# Mutations in a minibinder against a Collinsella DUF6036 domain-containing protein

Target, a DUF6036 domain-containing protein from Collinsella: MYKQDLEQTLLGIDEEAELEIGPRDDRPSVVLVGGGAFMLNDVTNRSVTHDIDVFEADRCLREIIARYPEVNGMAVAYCNQMPFNYEDRLIPLDIGARFIRYFTPSLEDLAVMKLYAYRPNDIVDLHSQAFVDRLDWGLLERLIFDEGEALASSPSERSYQEMVCAYSQYKKEVLG

Starting minibinder: GPKTVLEQTTAEDAEEFIKKAEEMIKEDPDNEDYKRGLELLKKLKEAKEKGIDVEEAFTPDEIYDVSAMIIKVKKELHKQ

Computed backbone of the complex, before any changes:
Amino acid sequence: MYKQDLEQTLLGIDEEAELEIGPRDDRPSVVLVGGGAFMLNDVTNRSVTHDIDVFEADRCLREIIARYPEVNGMAVAYCNQMPFNYEDRLIPLDIGARFIRYFTPSLEDLAVMKLYAYRPNDIVDLHSQAFVDRLDWGLLERLIFDEGEALASSPSERSYQEMVCAYSQYKKEVLG
Amino acid sequence: GPKTVLEQTTAEDAEEFIKKAEEMIKEDPDNEDYKRGLELLKKLKEAKEKGIDVEEAFTPDEIYDVSAMIIKVKKELHKQ
């Protein structure tokens, strides 16, 4: 999927949700993660991603979203990789949606998730110049090392230490 | 590869989450999401005690709901 395919899918969901649920004052929200979140924030060198990763969606949207095979609705299963207070740092997406409020976590929250996964495409995204230029290193280190953020989310010390090792390597490669 | 929160959660972790979920329900007794979450946390503890794979024990909707509940429970535990 190219960025335009992502946007068209998200706008299609928005239109279907408005028609099926009807207009309401408390607009439902969706939090996007993964490679699609990087593309929608214009911080990746990759031109394509496999699918749209939905981390959270308001309950009224879940059945509608499930109709779209391009959408992975199970990203919440990796909530152990999301910094604890990510909701305080949501980035609203201005893609023209009229009903659904689309968000991503901060770039730094997304980076923590990619450091936990540390797959080839995660590494490519983390090294993208547009991402590195916008990265707040102070915030990223707080998310990783503050007991109230990445540590609070992780049930596994081993997984956390592996992520810290990935971060050490990443920082060396970028800041060098 | 990365593990899901359910793959990483032990029976002992689930017991801690159950106890906290019970406190949360006492403070908000009409919260049906918390009640469903508690039922799923008990199911998770039992699956872990019996060595049952979470993919075999849980439907996709149940995986979503228990994972979302774990987020909420961890937030409440962190306030202590």

All structures, and all gains, losses and neutral effects described here, are computed rather than measured.

Round 1. P2L+D33M changes a binder loop proline touching target Y78 and A117, and a helix aspartate salt-bridged to target R59. On a quick pass, the pair seems neutral for predicted binding, and the starting design remains the running best. L2 additionally reaches target Q81 and Y116, while M33 lies against R59 without pairing charges. The added nonpolar contact may offset the lost salt bridge.

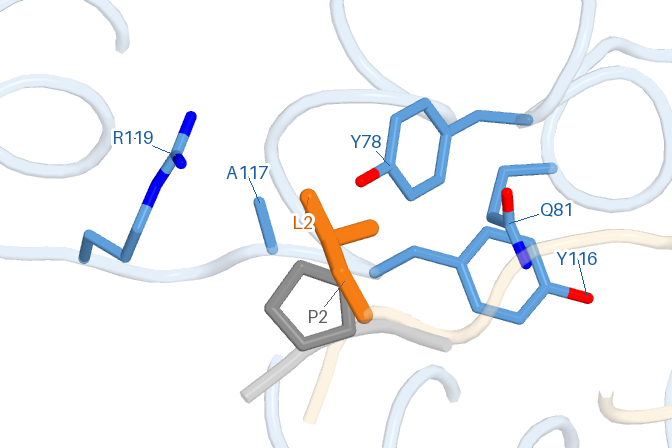
P2L near target Y78, Q81, Y116 and A117, with the old side chain gray, the new one orange and target residues blue. The close-ups each come from a single predicted structure, whose polar contacts are dashed; a bond that most other predictions lack is treated as absent in the text.

Round 2. Q8L replaces a binder loop glutamine that hydrogen-bonds to target N80 and S159 and rests against P155 and S156. The variant is predicted to bind about equally and is not kept. L8 forms no hydrogen bonds but touches N80, P155 and S156, suggesting that nonpolar contact can compensate here.

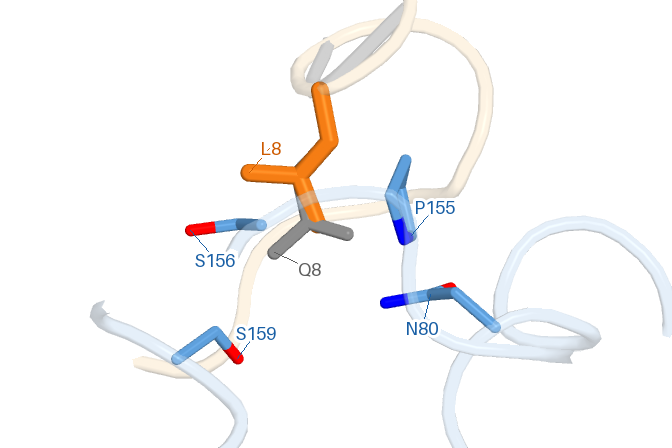
Q8L with target N80, P155, S156 and S159.

Round 3. Y64F+K74P alters the binder's third helix, where Y64 hydrogen-bonds to the target A57 backbone and touches R62 and V76, and K74 touches target F84 and hydrogen-bonds to the S153 backbone. All told, the variant binds more weakly in the model and is dropped. F64 lacks the bonding hydroxyl, P74 makes no lasting contact, and binder K75 loses its salt bridge to target E87. Proline may also distort the helix, but the mutations' effects cannot be separated.

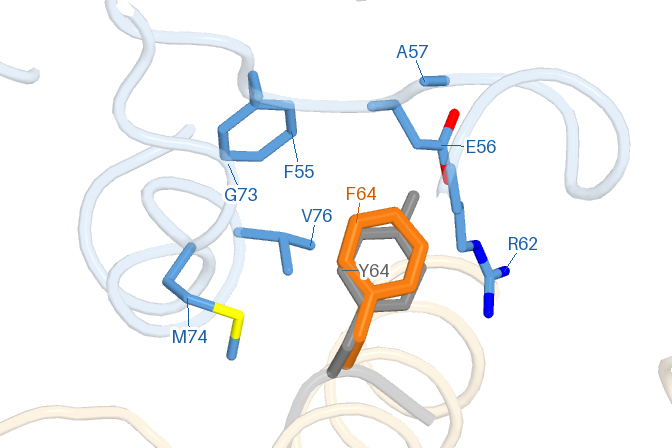
Y64F with target E56, A57, R62 and V76.

Round 4. K3N changes a binder loop residue whose backbone hydrogen-bonds to target N80. Introducing it is expected to leave binding intact, and the running best stands. N3 keeps the bond, plausibly because it needs no particular side chain, although binder P2 loses touch with target A117.

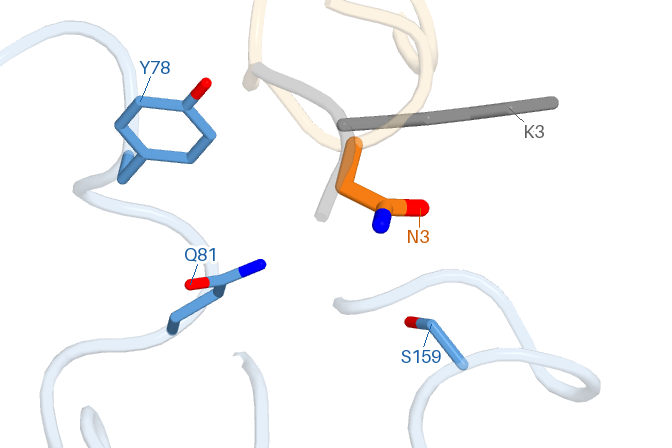
K3N near target Y78, Q81 and S159.

Round 5. Q8L+T10S again replaces the glutamine bonded to target N80 and S159, along with a binder loop threonine that has no persistent target contact. The pair appears neutral for predicted binding and is not adopted. L8 sits as in round 2 and S10 stays off the interface, which probably explains the similar result.

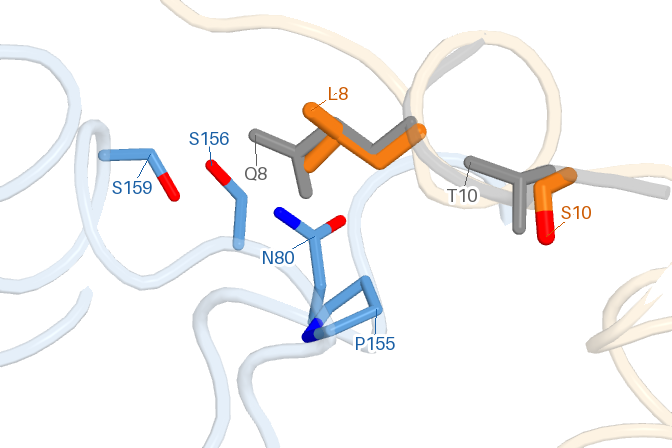
Q8L+T10S, with target N80, P155, S156 and S159.

Round 6. K75F replaces a lysine in the binder's third helix that lies against target F84 and forms a salt bridge with E87. The variant is predicted to bind worse and is set aside. F75 still touches F84 but cannot pair with E87, and the aromatic contact apparently does not make up for what lysine supplies.

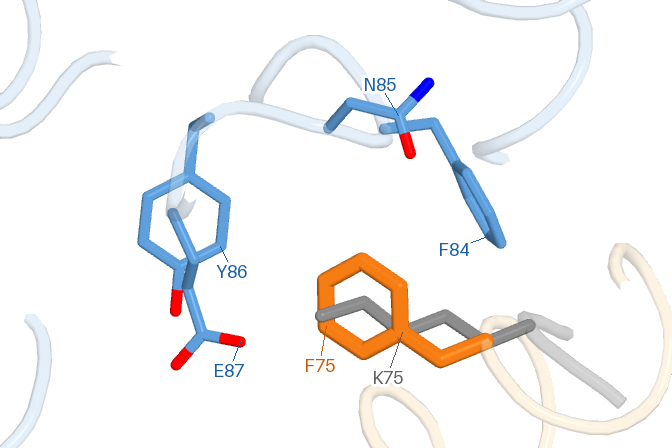
K75F with target F84, N85, Y86 and E87.

Round 7. V5T+D65N changes binder loop residue V5, which shares a backbone hydrogen bond with target A77 and touches C79 and N80, and helix residue D65, salt-bridged to target R59 and R62. Overall, computed binding is weaker, and the pair is discarded. T5 adds hydrogen bonds to A77, C79 and N80, but N65 retains only a hydrogen bond to R62, and binder K3 loses its bond to N80. Removing a negative charge beside the arginines is a plausible cause, though untested alone.

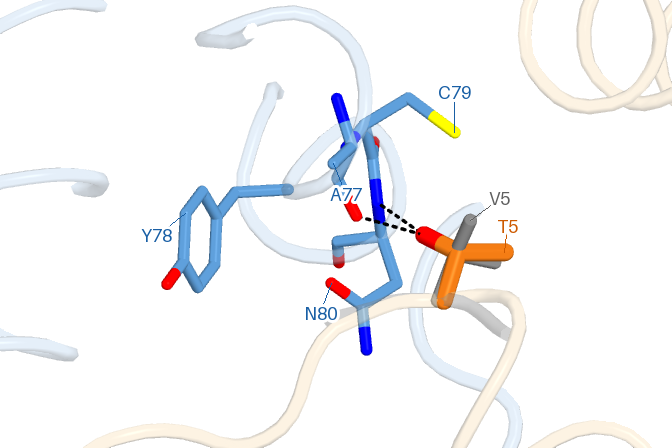
V5T with target A77, Y78, C79 and N80.

Round 8. Q8I+S67D changes the glutamine bonded to target N80 and S159, and a serine in the binder's third helix that rests against target V76. Introducing the pair is predicted to lower binding sharply, and it is not retained. The variant cannot be placed reliably on the target, so its contacts are unknown. A charge beside nonpolar V76 could be costly, but the branched isoleucine may also contribute.

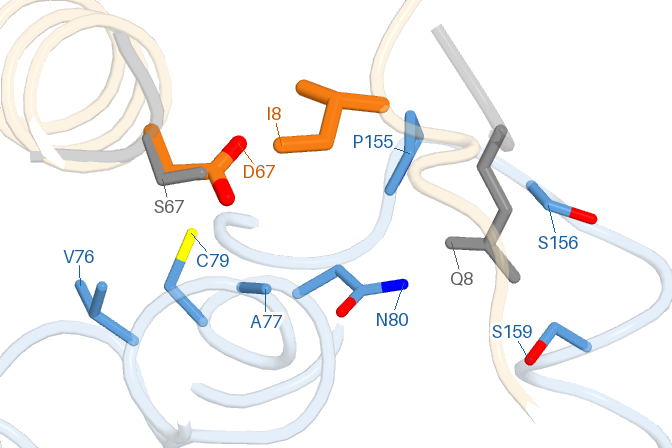
Q8I+S67D laid onto the running best's pose, with target V76, N80, P155, S156 and S159.

Round 9. K75H returns to the binder lysine that meets target F84 and E87. At first look, it seems to hurt predicted binding, so the running best is unchanged. H75 keeps the F84 contact without the salt bridge. Shorter and mostly uncharged, histidine is probably a poor stand-in for lysine.

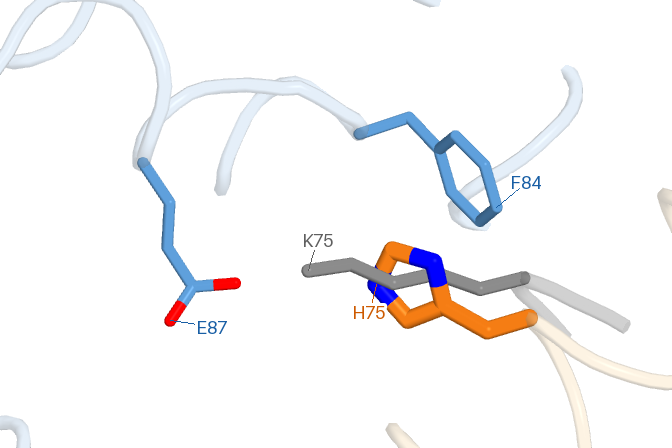
K75H with target F84 and E87.

Round 10. K3S+S67N changes the binder residue backbone-bonded to target N80 and the serine beside target V76. The variant is expected to bind worse and is dropped. S3 only grazes target Y78 and N80, without the backbone bond, while N67 still touches V76. Either the lost bond or the bulkier polar group at position 67 could be responsible.

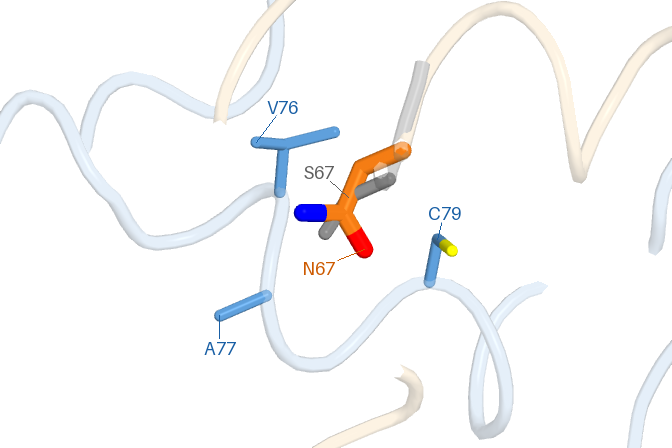
S67N with target V76, A77 and C79.

Round 11. K75V puts a short, branched side chain in place of the binder lysine contacting target F84 and E87. On balance, the variant binds more weakly in the model and is not kept. V75 scarcely reaches F84 and cannot form the salt bridge, so it likely lacks both the length and the charge for this site.

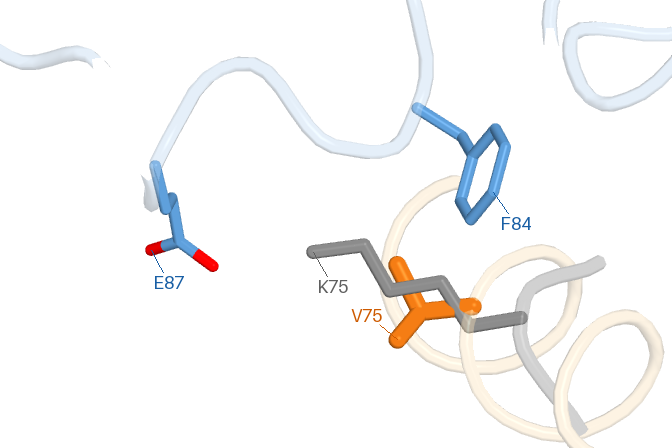
K75V with target F84 and E87.

Round 12. S67N alone changes the binder serine next to target V76. Introducing it is predicted to lower binding, and serine stays. N67 still touches V76, so the contacts do not explain the loss, though the site may suit only a small side chain. This mutation could account for the result of round 10 without K3S.

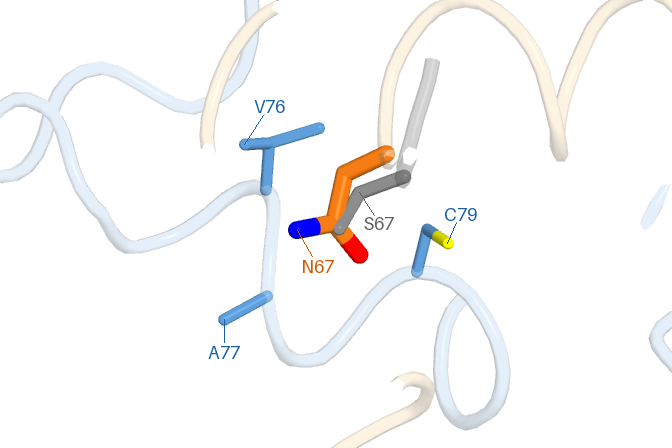
S67N with target V76, A77 and C79.

Round 13. K75R exchanges the binder lysine facing target F84 and E87 for another positive residue. On a quick pass, it probably hurts predicted binding, and it is not adopted. R75 preserves both the F84 contact and the E87 salt bridge, so the contacts leave this tentative loss unexplained. Charge alone does not seem to account for the preference for lysine.

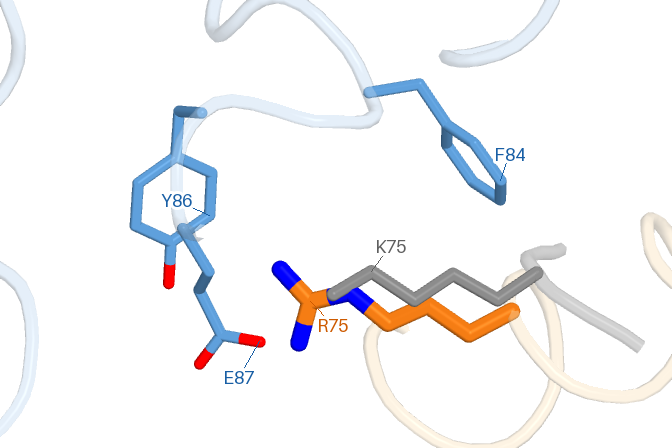
K75R with target F84, Y86 and E87.

Round 14. I71F replaces an isoleucine in the binder's third helix that touches target F55 and C79. The variant is predicted to bind better and becomes the running best. F71 gives up F55 but keeps C79 and reaches M82, F84 and Y86, while binder Y64 gains contact with target M74. The larger ring probably fills this patch of aromatic and sulfur-containing side chains more completely.

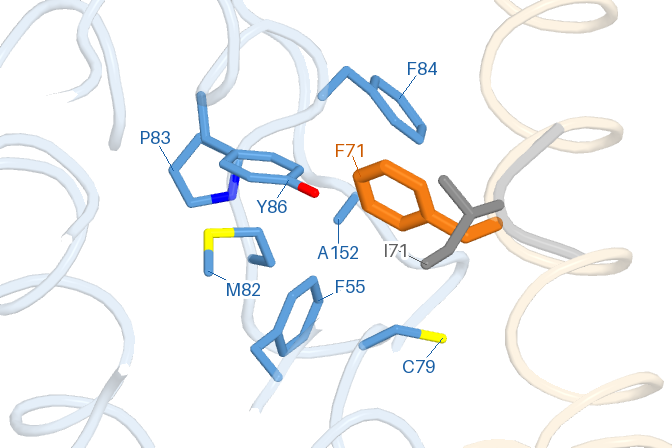
I71F with target F55, C79, M82, F84 and Y86.

Round 15. K3S+K74R, added to I71F, changes the binder residue backbone-bonded to target N80 and the lysine now touching target F84 and S153. All told, computed binding is stronger, and both mutations are carried forward. S3 keeps the backbone bond. R74 extends along the target loop to S154 and P155 and hydrogen-bonds to the S153 backbone, while binder K75 gains a hydrogen bond to the F84 backbone. Arginine's longer reach may explain the gain, but neither mutation is tested alone.

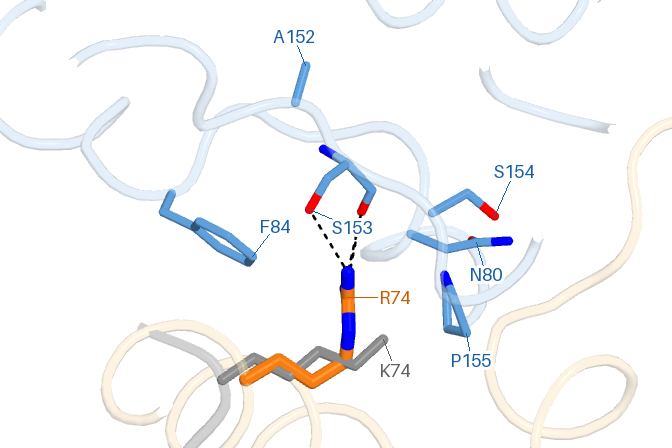
K74R with target N80, F84, S153, S154 and P155.

The best design overall, K3S+I71F+K74R, has a confidently modelled interface and is predicted to bind far better than the start.

Final minibinder: GPSTVLEQTTAEDAEEFIKKAEEMIKEDPDNEDYKRGLELLKKLKEAKEKGIDVEEAFTPDEIYDVSAMIFKVRKELHKQ

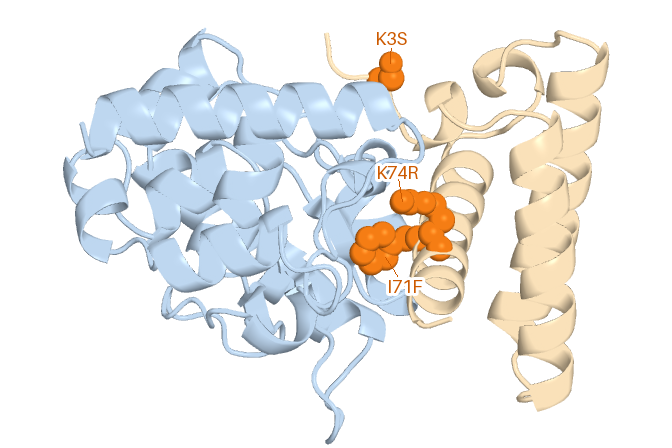
The final complex, with the target pale blue, the binder pale orange and the side chains that differ from the start as orange spheres.

The predictions favor a binder whose third helix places an aromatic ring at position 71 against target C79, M82, F84 and Y86. Long, positive side chains suit the positions beyond it: arginine at 74 along target S153 to P155, supported only together with K3S, and lysine at 75 against F84. Lysine fares better there than phenylalanine, histidine, valine and probably arginine, although its E87 salt bridge is not seen in the final model.

Earlier in that helix, the predictions favor keeping a small serine at 67 beside target V76. Evidence from paired mutations also supports tyrosine at 64 for the target A57 backbone, and aspartate at 65 for target R59 and R62. The binder's N-terminal loop holds target A77 and N80 through backbone bonds from positions 5 and 3, and tolerates some side-chain change, including asparagine at 3 and leucine at 8. The changes to avoid are asparagine at 67, replacement of K75, and the pairs Y64F+K74P, V5T+D65N and especially Q8I+S67D.